The target, an antibiotic biosynthesis monooxygenase from Pseudonocardiales (possibly one domain of it): MLLVCRFSVSPDDVPRFTDRAARALELLAAQPGCRGGEAGRAIEAPEQWVLTVRFDSVDAYRRALGPFPVREHVHPLLAEADTSTESTHETLLSVTPGGSAARHPSLLT

The starting binder, a nanobody of 115 residues: QLQLVESGGGLVQAGGSMRLSCAASRNISELPVGWHRQAPGKQRELVAKIFGSFTKEADSVKGRFTISRDNTKNTVYLQMNSLKVEDTAVYYCAAYDFLFSVYYWGQGTQVTVSS

Backbone model:
């Protein structure tokens, strides 16, 4: 399961945003079934940011959102994300370095 | 199960004001809530959103519309000032559930701005 959130961040807000993103990523990465995540900035549009987090399953994602520290520090950040695009995705295809593509069944049929 | 009911729409003259209400069937203090609108023949668009103390209004309504909430009443408001004919639309309240990645929609309230 892939969480992909997009943000518009003004240059004056970058220090605050990066501190919030770091905390959110740490809290989520501590949850069972989280496989890590990253925050990045578009190379050609430096006010455009993305936060990505990987989970083993939709159920792992849902369980990760329950603890009070996550509700307190992560949910407010997710609520600020741009709503013009979907943020939650099934993982249907994955590859590790040197491996072959793994296909995953959909739960949306 | 979450039910949202919009109210406060109707006919108003250009330059007038109106307040929309979105009443929720249960506590929504931990959900992002937004007002959306759809004019005839156009796509639905986000007008404003609120979560906790965070608010954001679309550029087309910034300075004229204000979103707010009263968590004791499970209600979200859209205060619309300096209304223009182009603000004529059906206004929908929506809440987003992070856990299930779904929107719960109200049935909408008509706002008509006459010149």
């Amino acid at each position: 399961m892939l969480l992909v959130c997009r943000f518009s961040v003004s240059p004056d807000d970058v220090p605050r945003f990066t501190d919030r993103a770091a905390r959110a990523l740490e809290l989520l990465a501590a949850q069972p079934g989280c496989r890590g995540g990253e925050a990045g900035r578009a190379i050609e549009a430096p006010e455009q940011w993305v936060l990505t987090v990987r989970f083993d399953s939709v159920d792992a994602y849902r369980r990760a959102l329950g603890p009070f520290p996550v509700r307190e520090h992560v949910h407010p950040l997710l609520a600020e994300a741009d709503t013009s695009t979907e943020s939650t995705h099934e993982t249907l295809l994955s590859v590790t370095p040197g491996g072959s593509a793994a296909r995953h069944p959909s739960l949306l049929t | 199960q979450l039910q949202l009911v919009e109210s406060g729409g109707g006919l108003v003259q250009a330059g007038g004001s109106m307040r929309l209400s979105c009443a929720a069937s249960r506590n929504i203090s931990e959900l992002p809530v937004g007002w959306h609108r759809q004019a005839p023949g156009k796509q639905r668009e986000l007008v404003a959103k609120i979560f906790g103390s965070f608010t954001k209004e679309a550029d087309s309504v910034k300075g004229r519309f204000t979103i707010s909430r009263d968590n004791t009443k499970n209600t979200v408001y859209l205060q619309m000032n300096s209304l223009k004919v182009e603000d004529t639309a059906v206004y929908y309240c929506a809440a987003y559930d992070f856990l299930f990645s779904v929107y719960y929609w109200g049935q909408g309230t008509q706002v008509t701005v006459s010149s």

The site is mainly helical, taking in target Y61, R62, L65, R71 and much of the stretch from H75 to E80, with loop residues A81, T83 and T88 alongside. The nanobody meets it with all three of its binding loops, CDR1, CDR2 and CDR3. Numbering runs sequentially along each chain and follows no antibody scheme. Every structure and binding outcome here is computed rather than measured.

Q: Trial 1 makes Y96→E in the binder's CDR3, where the tyrosine only grazes target S87. What is the predicted effect on binding?

A: Strongly negative. The variant cannot be placed on the target with confidence. So faint a contact does not explain the loss, though the ring may support CDR3 in a way that a charged glutamate cannot.

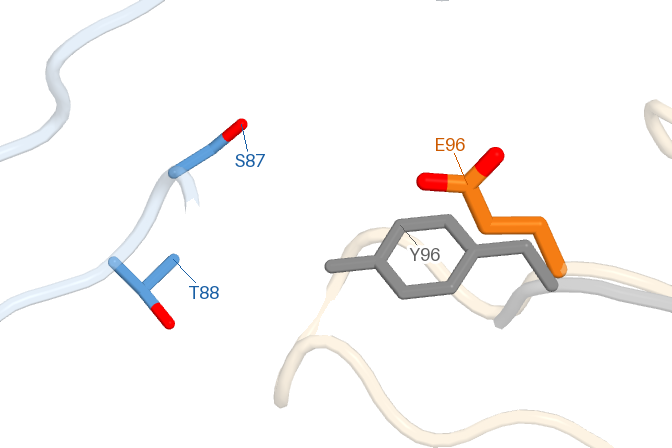
Y96→E near target S87 and T88, with the old side chain in gray, the new one in orange and target residues in blue. The close-ups each come from a single predicted structure, whose polar contacts are dashed; some don't hold up in repeat predictions, and the text doesn't count them.

Q: Binder F98, in CDR3, rests against target H75, L78 and A79, and its backbone hydrogen-bonds to Y61. Would F98→W, trial 2, be expected to bind better or worse than the starting design?

A: Far worse, by prediction, and no reliable pose emerges. Tryptophan's double ring may be too large for the space that phenylalanine fills.

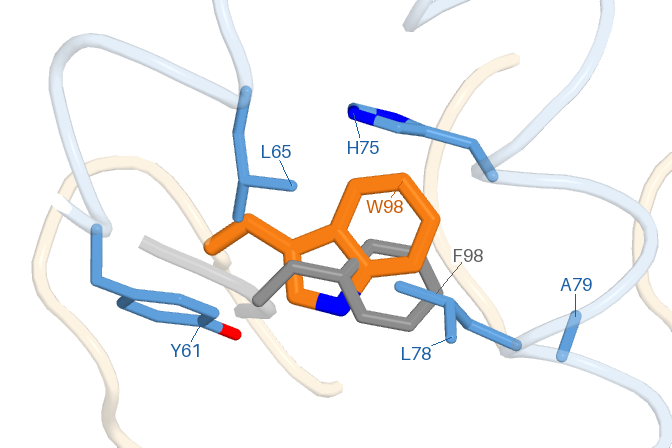
F98→W, overlaid on the earlier design's pose, with target Y61, L65, H75, L78 and A79.

Q: Trial 3, Y96→T/F98→W, changes both the binder residue skimming target S87 and the one lying against H75, L78 and A79. True or false: it is predicted to bind less tightly than the starting design.

A: True, and by a wide margin. The model finds no convincing placement. A smaller residue at 96 evidently fails to rescue W98, and threonine's own effect cannot be separated out.

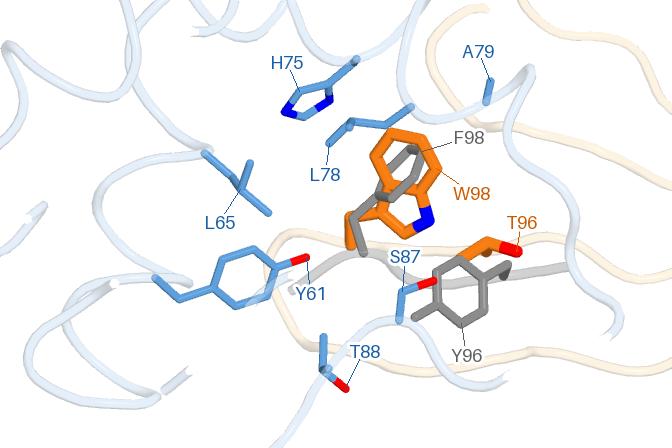
Y96→T/F98→W among target Y61, H75, L78, A79, S87 and T88.

Q: Trial 4, F98→Y, adds a hydroxyl to the binder ring that meets target H75, L78 and A79. What does this do to modelled binding?

A: The effect is sharply negative, with no dependable pose, so the starting design remains the best design so far. The hydroxyl may crowd the site or be buried without a hydrogen-bond partner.

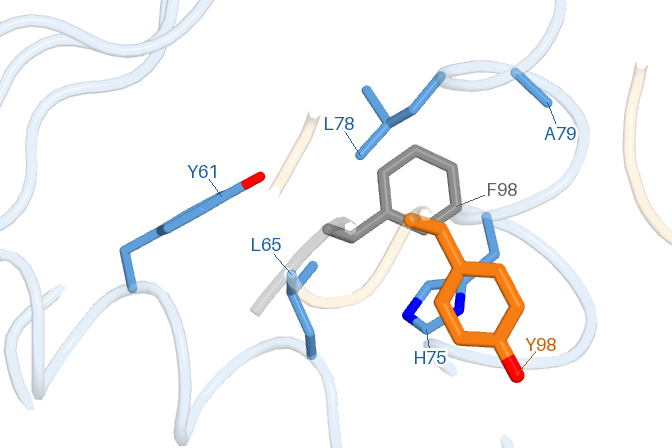
F98→Y with target Y61, L65, H75, L78 and A79.

Q: Binder F51 in CDR2 lies on target H75, P76 and A79, while Y103 in CDR3 just brushes target T83. Is trial 5, F51→L/Y103→W, predicted to bind better or worse than the starting design?

A: Much worse, and its position on the target is uncertain. Losing the ring at 51 or adding bulk at 103 could be responsible; this trial alone cannot say which.

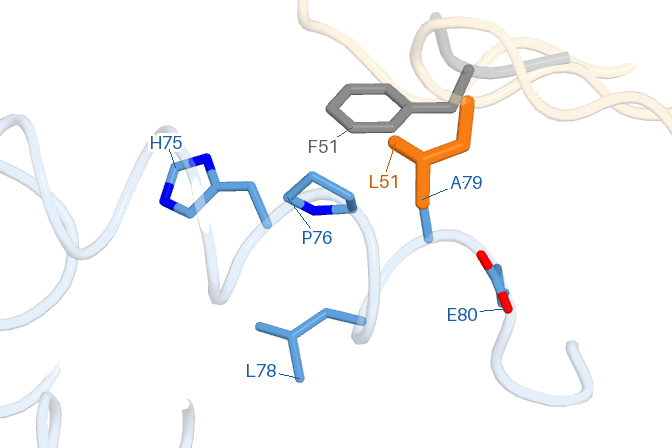
F51→L, overlaid on the earlier design's pose, with target H75, P76, L78, A79 and E80.

Q: Binder L99 in CDR3 leans on target R62 and L65 and makes a backbone hydrogen bond to R62. True or false: L99→I, trial 6, weakens predicted binding.

A: False; predicted binding is tighter, and I99 is carried forward. It still sits against R62, but the hydrogen bond and the L65 contact drop away, and binder P32 eases off target A79. These losses do not explain the gain. Isoleucine branches closer to the backbone and may favor a useful loop shape.

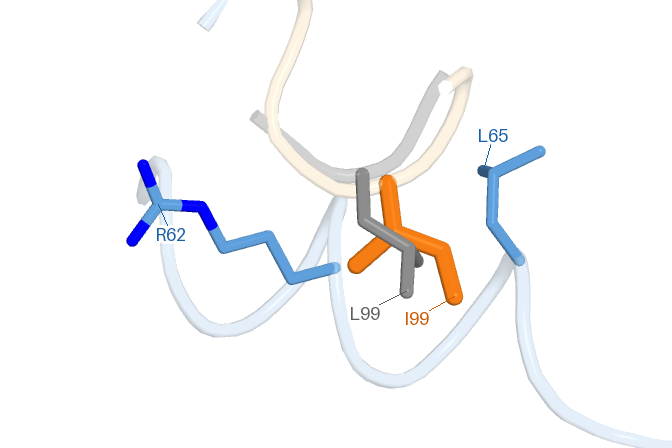
L99→I beside target R62 and L65.

Q: Trial 7 is Y96→F/F98→L. Binder Y96 now skims target S87 and T88, and F98 holds its place on H75, L78 and A79, bonded through its backbone to Y61. What is the computed effect on binding?

A: Strongly negative. F96 has no lasting target contact. L98 keeps the Y61 bond and the H75 contact but loses L78 and A79, although binder P32 returns to A79. Leucine probably underfills the site, but the missing hydroxyl at 96 may also matter.

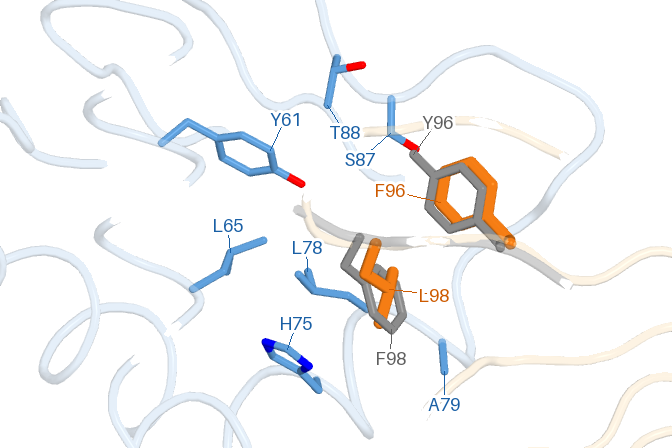
Y96→F/F98→L with target Y61, H75, L78, A79, S87 and T88.

Q: Binder P32 in CDR1 hardly reaches target A79, and K49 in CDR2 hydrogen-bonds to the target backbone at A79 and A81. Would trial 8, P32→Y/K49→N, be expected to bind better or worse than the best design so far?

A: Far worse. Y32 settles on A79 and binder I99 gains contact with target L65, but N49 loses the hydrogen bonds and merely grazes A79. Asparagine is likely too short to stand in for lysine, though a cost from the bulky tyrosine cannot be excluded.

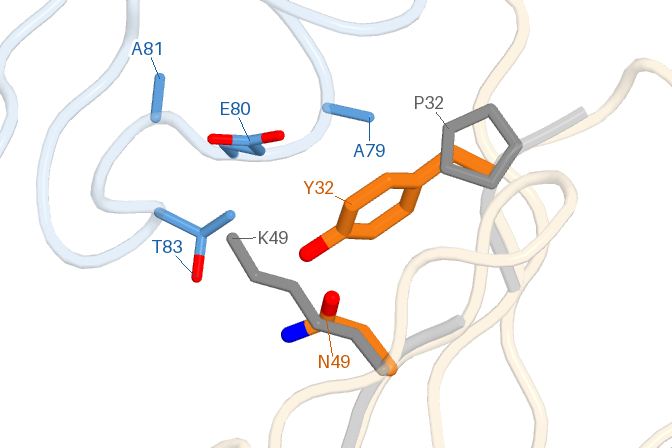
P32→Y/K49→N near target A79, E80, A81 and T83.

Q: Trial 9 makes F100→L in CDR3, where the binder's ring lies against target R62. True or false: the variant is modelled as binding less tightly than the best design so far.

A: False; predicted binding is roughly equal, and the substitution is not kept. L100 touches R62 only lightly, binder I99 picks up target L65, and binder E30 loses its salt bridge to target R71. The ring at 100 appears dispensable, or these shifts offset each other.

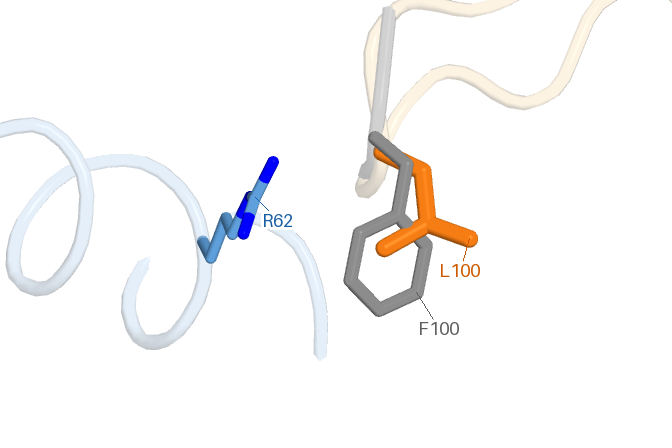
F100→L beside target R62.

Q: Trial 10 makes F51→L alone, replacing the binder ring that covers target H75, P76 and A79. What is the predicted effect on binding?

A: Heavily negative, with no trustworthy pose. The substitution is therefore harmful in the model even without Y103→W. A flat aromatic face often pairs well with histidine and proline rings, and leucine probably cannot reproduce that fit.

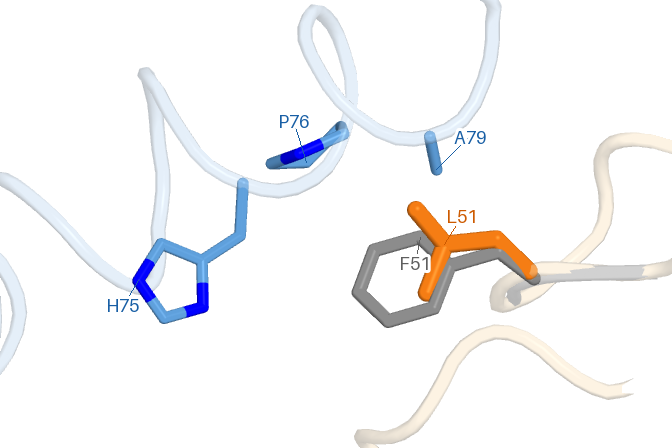
F51→L, overlaid on the earlier design's pose, with target H75, P76 and A79.

Q: Trial 11, K49→Q, replaces the binder lysine that bonds to the backbone of target A79 and A81. Is the variant predicted to bind better or worse than the best design so far?

A: Much worse, and it finds no well-defined position on the target. Glutamine can donate hydrogen bonds, but it is shorter and uncharged. This suggests that the target's backbone carbonyls favor lysine's reach and positive charge.

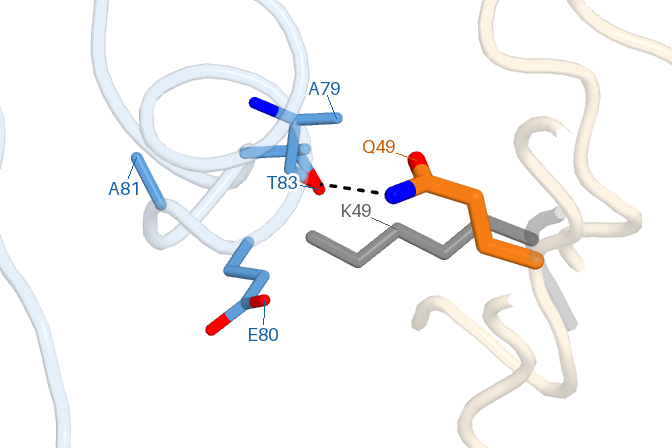
K49→Q near target A79, E80, A81 and T83.

Q: Binder S101 in CDR3 sits against target T88 and hydrogen-bonds to it. True or false: S101→I, trial 12, loosens computed binding.

A: False; the variant is predicted to bind more tightly, and I101 joins I99 in the best design so far. It gives up the hydrogen bond but contacts both Y61 and T88. Binder I99 gains target L65, while F100 slips away from R62. A larger nonpolar side chain spanning helix and loop plausibly outweighs a polar bond that water could also supply.

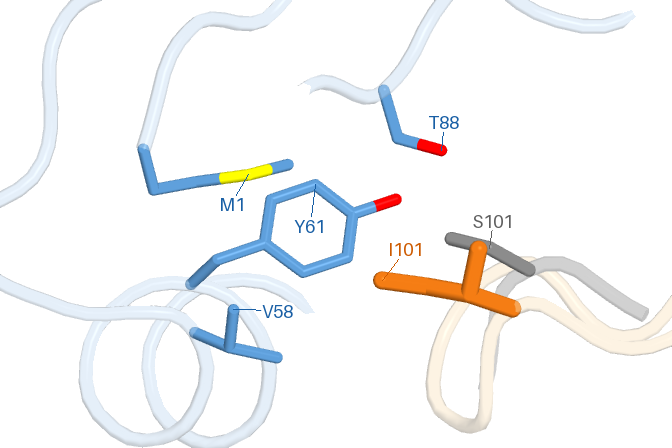
S101→I among target M1, V58, Y61 and T88.

Q: Trial 13 makes E30→D in CDR1. In the best design so far, this binder glutamate has only marginal contact with target R71. What is the predicted effect on binding?

A: Neutral, so E30 stays. The shorter aspartate keeps the negative charge and an equally faint contact with R71, suggesting that side-chain length matters little here.

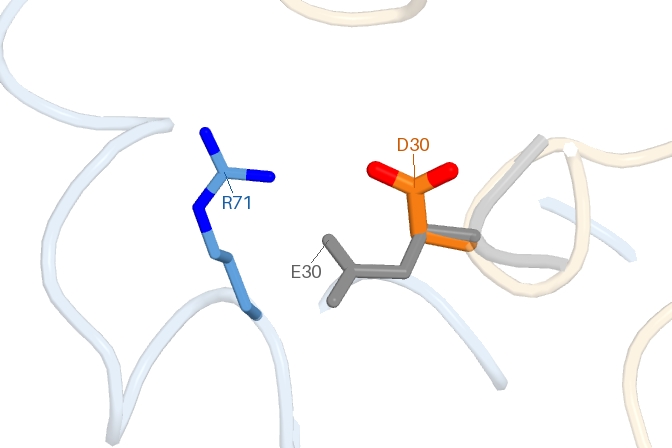
E30→D beside target R71.

Q: Binder I28 in CDR1 has no consistent contact with the target. Would I28→V, trial 14, be expected to bind better or worse than the best design so far?

A: Neither; the prediction is about the same, and I28 stays. Valine also makes no lasting contact, so trimming a methyl group here probably leaves the interface undisturbed.

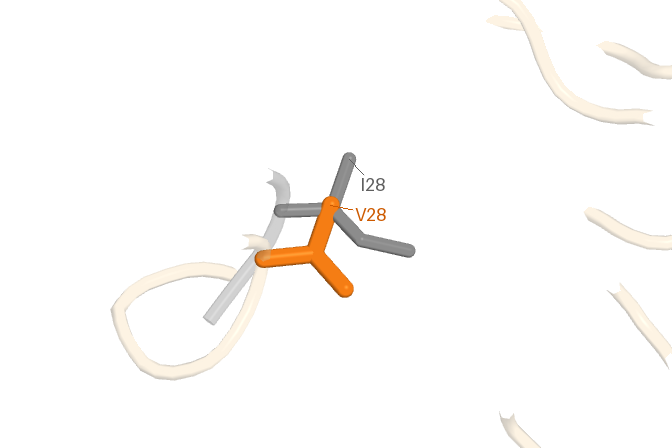
I28→V, with no target residue near enough to be drawn.

Q: Binder F100 now just brushes target R62, and I101 nestles against target Y61 and T88. True or false: trial 15, F100→R/I101→L, is predicted to bind less tightly than the best design so far.

A: True; modelled binding is weaker, and the pair is dropped. R100 still brushes R62 and L101 still meets Y61 and T88, so the contacts offer no clear explanation. A positive charge near R62 or the altered branching at 101 could be the cause.

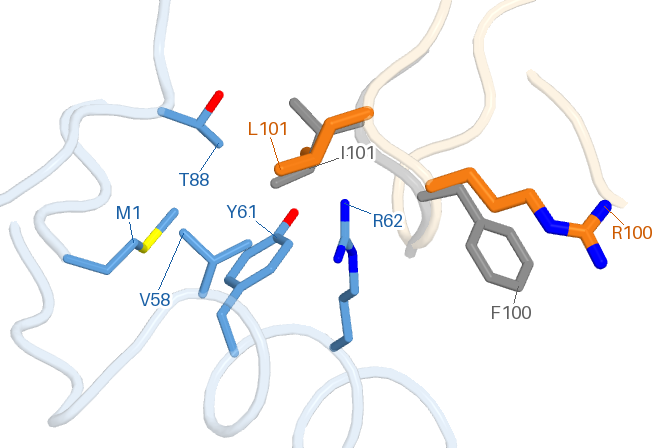
F100→R/I101→L with target M1, V58, Y61, R62 and T88.

Q: Trial 16, P32→L/F100→L, replaces binder residues in glancing contact with target A79 and R62, respectively. What is the computed effect on binding?

A: Positive, and both substitutions are carried forward. L32 presses against A79, and the backbone of L100 hydrogen-bonds to R62. F100→L was neutral in trial 9, which points toward better nonpolar packing at 32. That design lacked I101, however, so neither substitution can take sole credit.

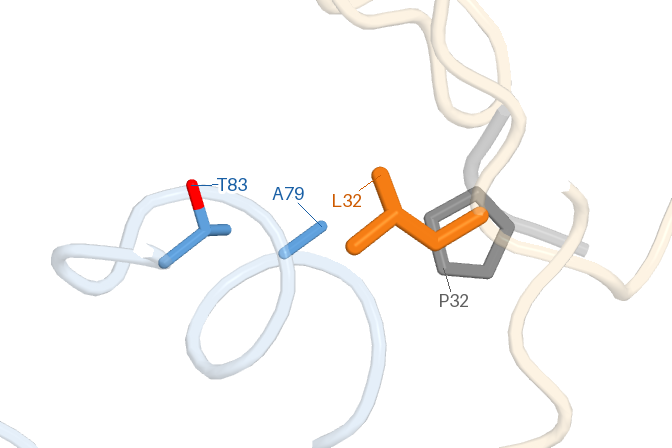
P32→L near target A79 and T83.

Q: Binder E30 now forms a salt bridge with target R71, and F54 in CDR2 rests on target E80. Is trial 17, E30→R/F54→Y, predicted to bind better or worse than the best design so far?

A: Neither; it comes out about the same and is not kept. R30 puts a positive charge close to the positive R71, while Y54 preserves the E80 contact. The salt bridge seems to add little, perhaps because water screens it, although Y54 could be masking a loss.

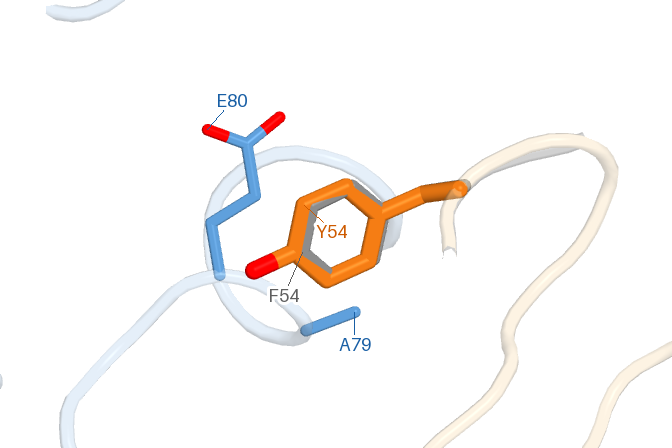
F54→Y beside target A79 and E80.

The best design overall comes from trial 16 and carries P32→L/L99→I/F100→L/S101→I. It is predicted to bind far better than the start, and its interface is modelled with confidence.

Its sequence: QLQLVESGGGLVQAGGSMRLSCAASRNISELLVGWHRQAPGKQRELVAKIFGSFTKEADSVKGRFTISRDNTKNTVYLQMNSLKVEDTAVYYCAAYDFILIVYYWGQGTQVTVSS

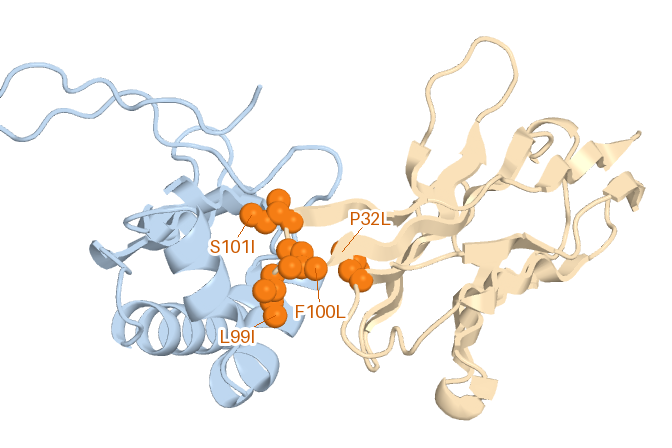
The whole final complex, with the target in pale blue, the binder in pale orange and side chains that differ from the start as orange spheres.

Against this target, the predictions favor a binder built around F51, F98 and K49. The phenylalanines cover the target helix around H75 and A79, the backbone of F98 bonds to target Y61, and the lysine reaches the target backbone at A79 and A81. Around this core they favor branched nonpolar side chains: L32 on target A79, I99 on R62, L65 and H75, and I101 between Y61 and T88, with L100 offering its backbone to R62. Binder positions 28, 30 and 54 appear tolerant of the substitutions tried.

The predictions argue against enlarging the ring at 98 or giving it a hydroxyl, trading the ring at 51 for leucine, putting a shorter neutral amide at 49, or placing glutamate at 96. Leucine at 98 and arginine at 100 also deserve caution, though each fares poorly only in a paired trial and is never tested alone.